The target is a peroxiredoxin family protein, and the binder is a 64-residue minibinder.

Target sequence: MSQNTNKATIVVFSGDMDKIFAAFIIATGCAAAGMDTTLFFTFWGLNAIKTGEPIRAQSFLGKMMGLMNRGGIHRLNPSRFSFGGVGRILFNKMMSDKNVASLQELRQTAIDLDVHLLACKMSMDVLEITRDDLIPEVENVVGVATFVKEAAGSKIQLFI

Starting binder sequence, the first reference: DEEIIRLLESAGASPETVRAVRRVIRILHQLAGLDDDEESQQILVRSVRKVIRRHRRKERRRRQ

Every structure and every effect described here comes from a structure prediction model's view of the interface, not from a measurement.

What happens with tyrosine in place of Arg23 and phenylalanine in place of Ile43? In the binder's second helix, Arg23 lies against the target's Glu105 and Gln108, hydrogen-bonds to Thr109 and forms a salt bridge with Asp112. Ile43, in the third helix, rests on the target's Ala32. Predicted affinity is lower, so the reference stays as it is. Neither new side chain is placed with confidence, so no new contacts can be read. One likely factor is that tyrosine has no positive charge to pair with Asp112, though the two substitutions are not separated.

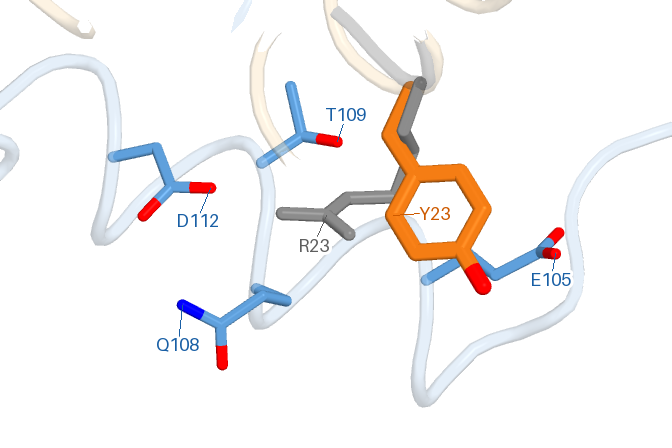
Close-up of tyrosine (orange) in place of Arg23 (gray), with target residues Glu105, Gln108, Thr109 and Asp112 in blue. Only one of the repeated predictions is pictured each time, with dashes for its possible hydrogen bonds; the text goes by what most predictions agree on, which may be fewer bonds.

Can the binder take tyrosine in place of Leu31 together with lysine in place of Ile43? Leu31, in the second helix, sits on the target's Leu106, and Ile43 again covers Ala32. The calculation sees almost no difference, and the reference is kept. Tyr31 now leans on the target's Ile25 and Val100 and hydrogen-bonds to the backbone of Ala101, while Lys43 lies along Ala32 and Ala33. Both positions find substitute contacts, which may be why little changes.

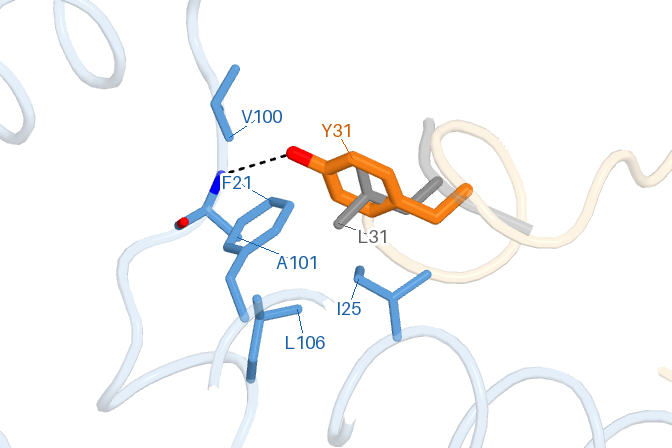
Close-up of tyrosine in place of Leu31, with target residues Phe21, Ile25, Val100, Ala101 and Leu106.

What do arginine in place of Lys50 and tyrosine in place of His55 do in the third helix? Lys50 hydrogen-bonds to the backbone of the target's Ala31 and touches Leu113; His55 has only a marginal contact with Asp112. This pair is favored by the calculation, and both substitutions enter the reference. Arg50 hydrogen-bonds to the backbone of both Ala31 and Leu113, and Tyr55 packs against Asp112 and hydrogen-bonds to it. The added polar contacts probably help, but the round cannot divide the credit.

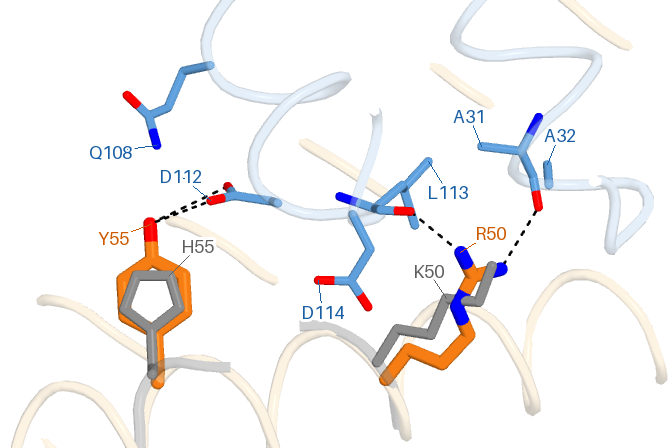
Close-up of arginine in place of Lys50 and tyrosine in place of His55, with target residues Ala31, Ala32, Gln108, Asp112, Leu113 and Asp114.

How does the binder respond to four substitutions at once: proline in place of Ala20, leucine in place of Ile27, serine in place of Leu31 and valine in place of Ile43? Ala20 grazes the target's Asp112. Ile27 packs on Ala101, Glu105, Leu106 and Thr109, Leu31 on Ile25 and Thr28, and Ile43 on Ala32. Predicted affinity is much lower, and none of the four is carried forward. The model gives no reliable placement for the new residues. Proline fits poorly within a helix, a plausible contributor, but no single change can be blamed.

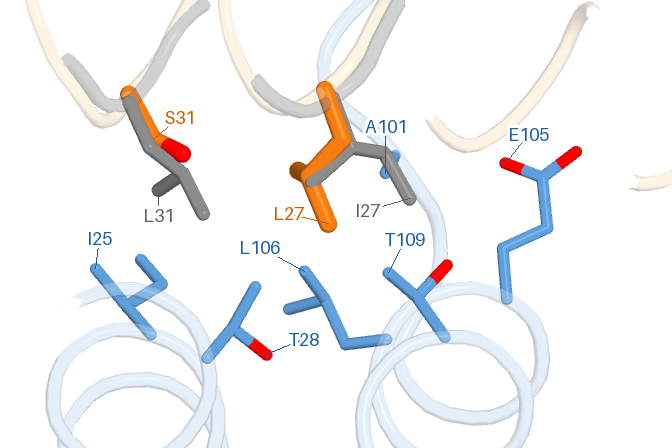
Close-up of leucine in place of Ile27 and serine in place of Leu31, with target residues Ile25, Thr28, Ala101, Glu105, Leu106 and Thr109.

What about serine in place of Asp1, histidine in place of Ala32, threonine in place of Val51 and tyrosine in place of Arg54? The binder's Asp1 and Ala32 have no steady contact with the target. Val51 packs on the target's Asp112, while Arg54 touches Ile111 and Asp112, hydrogen-bonds to the backbone of Ile111 and pairs with Asp114. The calculation favors the set, which becomes part of the reference. His32 now meets the target's Ile25 and Thr28, Thr51 adds a hydrogen bond to the backbone of Asp112, and Tyr54 packs on Ile111 and Asp114. New polar contacts at 32 and 51 may outweigh the salt bridge lost at 54.

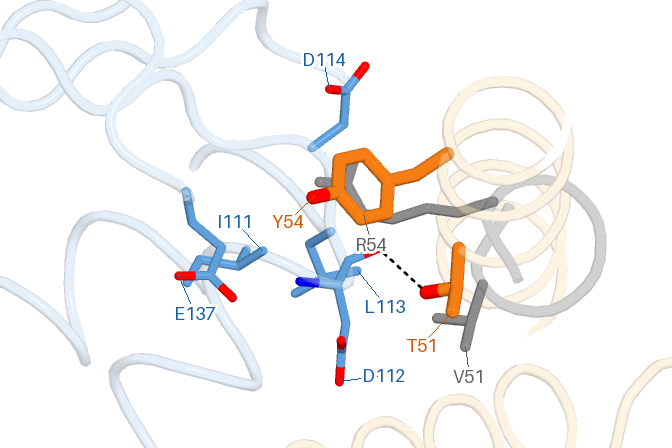
Close-up of tyrosine in place of Arg54 and threonine in place of Val51, with target residues Ile111, Asp112, Leu113, Asp114 and Glu137.

Does it matter if glutamate stands in place of Ile5 and valine in place of Leu31? Ile5, in the first helix, has no steady target contact; Leu31 packs on the target's Leu106. Predicted affinity is higher, and both substitutions are kept. Glu5 still touches nothing on the target, whereas Val31 rests on Ile25. Nearby, the binder's Leu28 gains contact with the target's Ala32, and His32 hydrogen-bonds to the backbone of Ile25. The smaller valine may let these neighbors settle closer, but a contribution from Glu5 cannot be excluded.

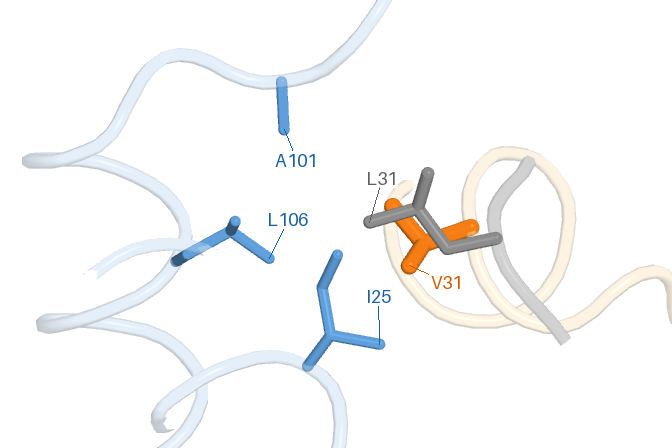
Close-up of valine in place of Leu31, with target residues Ile25, Ala101 and Leu106.

Can two contact residues be trimmed, with alanine in place of Leu28 and leucine in place of Tyr54? Leu28 covers the target's Ala32, and Tyr54 lies on Ile111 and Asp114. The pair is strongly disfavored by the calculation, and the reference is unchanged. Ala28 makes no steady contact, while Leu54 touches Asp112 and Asp114 but not Ile111. Alanine is probably too short to replace leucine's greasy contact, though the change at 54 may also cost something.

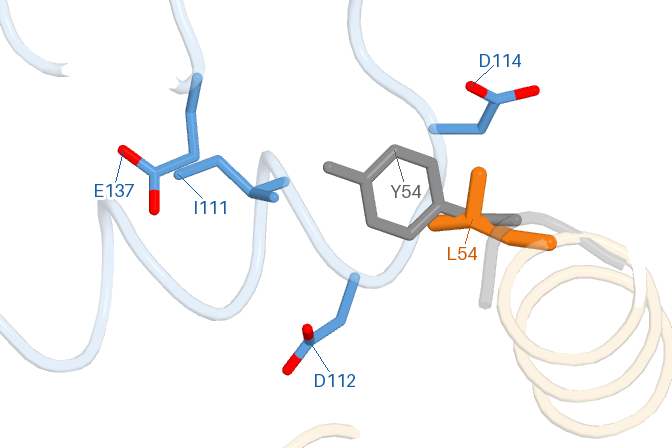
Close-up of leucine in place of Tyr54, with target residues Ile111, Asp112, Asp114 and Glu137.

What follows from substitutions away from the target, arginine in place of His29 and valine in place of Lys58? Neither old residue, one in the second helix and one in the third, has a steady target contact. Predicted affinity is higher, and both join the reference. The new residues do not touch the target either, so the contacts leave this gain unexplained.

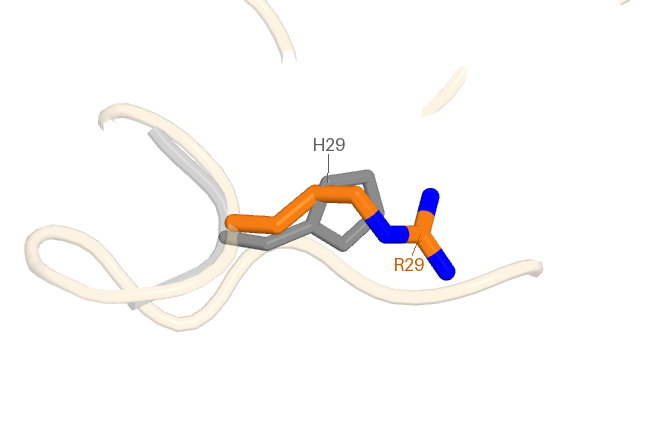
Close-up of arginine in place of His29, with no target residue close enough to be drawn.

Would lysine in place of Ile27 and leucine in place of His32 suit the second helix? Ile27 packs on the target's Thr109. His32 packs on Ile25 and Gly29, hydrogen-bonds to the backbone of both and also bonds to Thr28. The result is roughly level, so the reference remains. Lys27 forms a salt bridge with Glu105 and still touches Thr109, but Leu32 only skims Gly29 and Ala32, and the binder's Arg26 loses its own salt bridge with Glu105. A new charge pair may be offsetting the lost polar contacts.

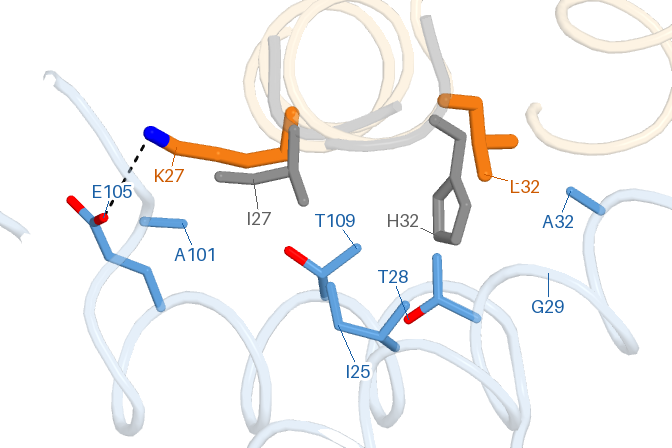
Close-up of lysine in place of Ile27 and leucine in place of His32, with target residues Ile25, Thr28, Gly29, Ala32, Ala101, Glu105 and Thr109.

And glutamine in place of Val24 with tyrosine in place of His32? Val24 packs on the target's Asp112 and Leu113; His32 has the same contacts with Ile25, Thr28 and Gly29 as before. Predicted affinity drops sharply, and the reference holds. Gln24 keeps only Leu113. Tyr32 retains its hydrogen bonds to the backbone of Ile25 and Gly29 but loses the one to Thr28. Polar glutamine may suit greasy Leu113 less well than valine, yet the contacts hardly account for so large a fall.

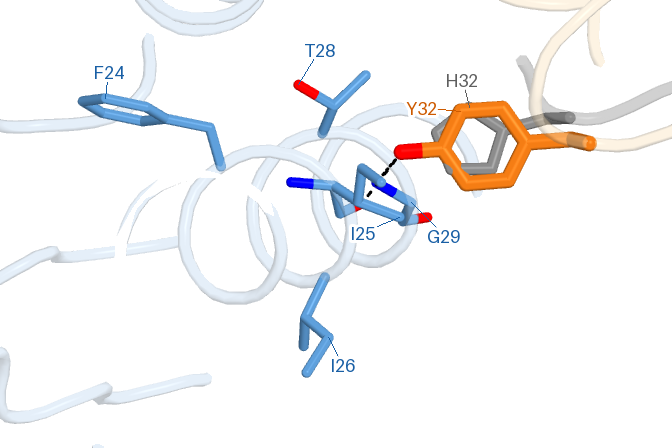
Close-up of tyrosine in place of His32, with target residues Phe24, Ile25, Ile26, Thr28 and Gly29.

Do two more positive charges help, as arginine in place of Ile43 and arginine in place of Tyr54? Ile43 packs on the target's Ala32, and Tyr54 on Ile111 and Asp114. The calculation strongly disfavors the pair; neither is adopted. Arg54 makes a salt bridge with Asp114 and hydrogen-bonds to the backbone of Ile111, but Arg43 shifts from Ala32 to Ala33. The loss of a greasy contact at 43 may weigh more than the new charge pairing.

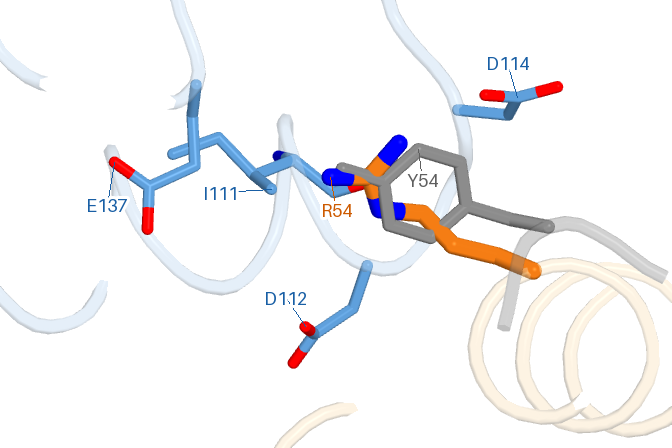
Close-up of arginine in place of Tyr54, with target residues Ile111, Asp112, Asp114 and Glu137.

How does a wider set fare: aspartate in place of Gln30, isoleucine in place of Thr51, glutamate in place of Tyr54 and lysine in place of Arg57? Gln30 hydrogen-bonds to the backbone of the target's Asn99, Thr51 to that of Asp112. Tyr54 packs on Ile111 and Asp114, and Arg57 forms a salt bridge with Asp114. Predicted affinity is far lower, and the reference stands. Asp30 scarcely reaches Asn99, Ile51 packs without the hydrogen bond, and Lys57 has no steady contact. Glu54 sits near Asp114, where repulsion between like charges is a likely cost.

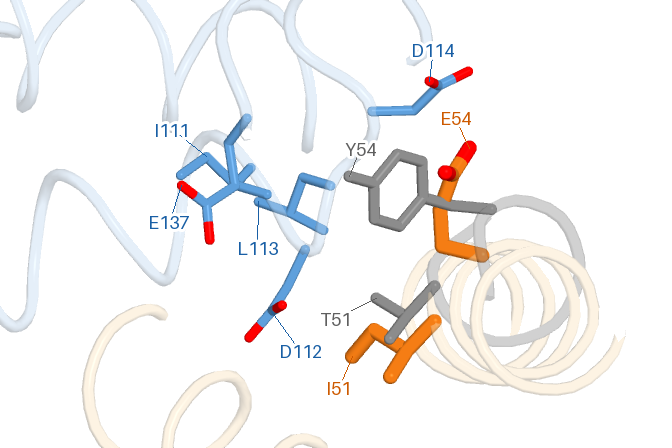
Close-up of glutamate in place of Tyr54 and isoleucine in place of Thr51, with target residues Ile111, Asp112, Leu113, Asp114 and Glu137.

What if the third helix takes glutamine in place of Ile43, tyrosine in place of Arg46, proline in place of Thr51 and lysine in place of Arg57? Ile43 covers the target's Ala32, Arg46 hydrogen-bonds to that residue's backbone, Thr51 bonds to the backbone of Asp112, and Arg57 pairs with Asp114. The combination is disfavored by the calculation and set aside. Gln43 bonds to the backbone of Ala32, Tyr46 moves to Gly34, and Lys57 keeps the salt bridge. Pro51 touches Asp112 without the hydrogen bond; proline may also strain the helix.

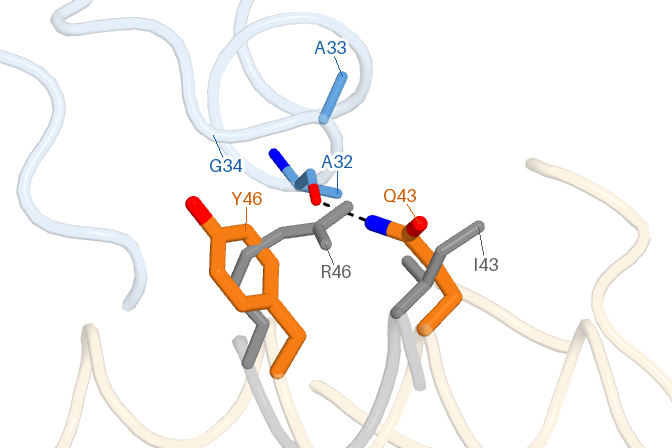
Close-up of tyrosine in place of Arg46 and glutamine in place of Ile43, with target residues Ala32, Ala33 and Gly34.

Are the polar groups at 50 and 55 needed, or will methionine in place of Arg50 and alanine in place of Tyr55 do? Arg50 packs on the target's Ala31 and hydrogen-bonds to the backbone of Met35 and Leu113; Tyr55 hydrogen-bonds to Gln108 and Asp112. Predicted affinity is lower, and the reference keeps both old residues. Met50 still touches Ala31, but Ala55 reaches nothing. Neither replacement side chain can form the lost hydrogen bonds, a probable reason for the decline.

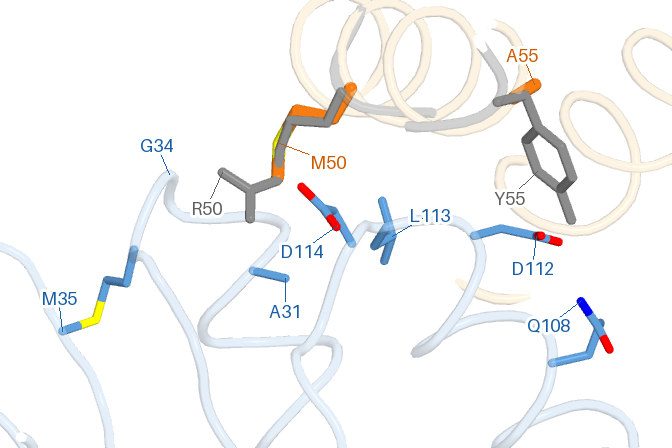
Close-up of methionine in place of Arg50 and alanine in place of Tyr55, with target residues Ala31, Gly34, Met35, Gln108, Asp112, Leu113 and Asp114.

Could serine in place of Arg23 and proline in place of Val24 serve in the second helix? Arg23 packs on the target's Gln108 and pairs with Asp112, while Val24 packs on Asp112 and Leu113. This round also ends with lower predicted affinity and an unchanged reference. Pro24 keeps both of valine's contacts, but Ser23 merely brushes Thr109. Short, uncharged serine cannot replace the salt bridge, which probably contributes.

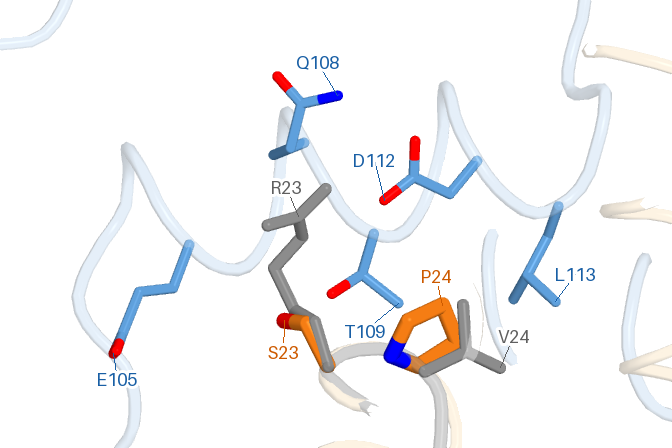
Close-up of proline in place of Val24 and serine in place of Arg23, with target residues Glu105, Gln108, Thr109, Asp112 and Leu113.

Is valine in place of Thr51 workable alongside arginine in place of Tyr54? Thr51 packs on the target's Asp112 and hydrogen-bonds to its backbone; Tyr54 lies on Ile111 and Asp114. The calculation disfavors the pair, so the reference keeps Thr51 and Tyr54. Val51 still packs on Asp112, and Arg54 gains a salt bridge with Asp114 and a hydrogen bond to the backbone of Ile111. Valine's side chain cannot hydrogen-bond, which may explain part of the loss.

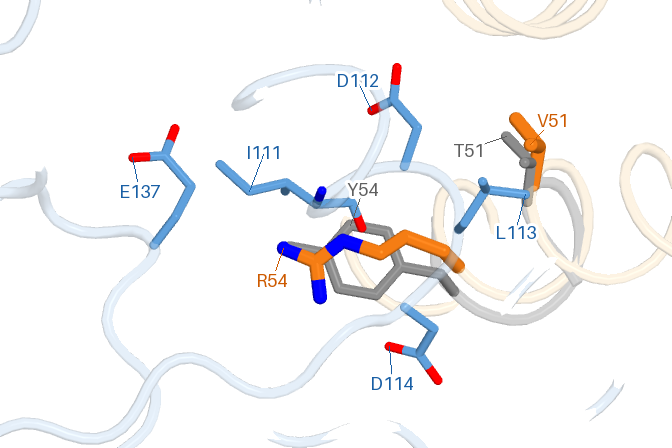
Close-up of arginine in place of Tyr54 and valine in place of Thr51, with target residues Ile111, Asp112, Leu113, Asp114 and Glu137.

Would greasier residues do better, with leucine in place of Ala20 and leucine in place of Arg50? Ala20 packs on the target's Asp112; Arg50 touches Ala31 and hydrogen-bonds to the backbone of Met35 and Leu113. Predicted affinity is much lower, and neither leucine is kept. Leu20 has no steady contact, and Leu50 packs only on Leu113. Leucine cannot make arginine's hydrogen bonds, a likely part of the cost.

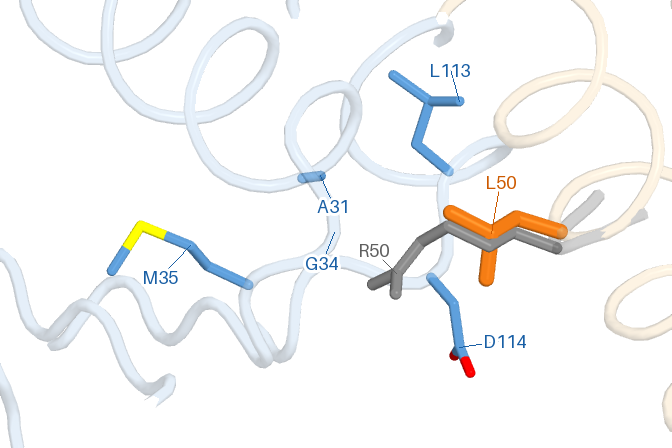
Close-up of leucine in place of Arg50, with target residues Ala31, Gly34, Met35, Leu113 and Asp114.

Which design is best overall? It is the reference that first appears with Arg29 and Val58, and it also carries Glu5, Val31, Ser1, His32, Thr51, Tyr54, Arg50 and Tyr55. Its predicted affinity is far higher than the starting design's, and its modelled interface is confident.

Best binder sequence: SEEIERLLESAGASPETVRAVRRVIRILRQVHGLDDDEESQQILVRSVRRTIRYYRRVERRRRQ

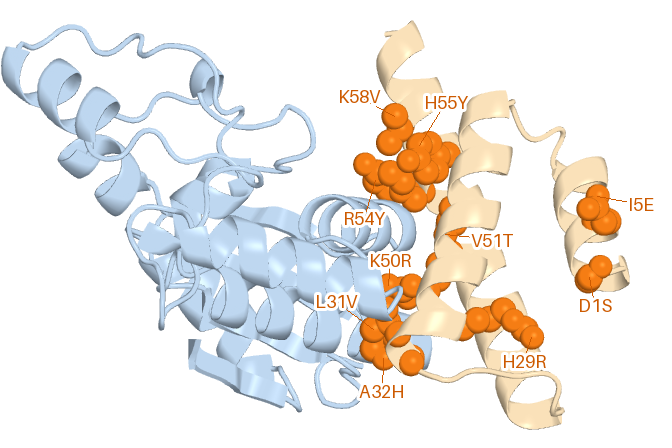
The whole final complex, with the target in pale blue, the binder in pale orange and the side chains that differ from the start as orange spheres.

What, then, does this target want from a binder? The predictions favor two helices that match a surface of mixed character. Around the target's acidic Glu105, Asp112 and Asp114, they favor positive charge at binder positions 23, 26 and 57, though lysine at 57 appears only in losing groups. Position 50 seems to need a long side chain that can hydrogen-bond to exposed backbone: arginine does well there, while methionine and leucine appear only in losing pairs. Threonine at 51 and tyrosine at 55 add further polar contacts near Asp112.

Tyrosine is the favored choice at 54, even though arginine there makes a salt bridge. Small and greasy target residues call for Val24, Leu28 and Ile43, with valine preferred at 31 in the final setting. Position 43 tolerates lysine in one round, and position 32 has histidine in the best design, with leucine roughly level when paired with Lys27.

The predictions advise against negative charge near Asp114, proline inside the contact helices and side chains too short to reach their partners. Most of these lessons come from substitutions made together, so they are leads to test one at a time. The gain with Arg29 and Val58 is a reminder that residues without target contact can matter too.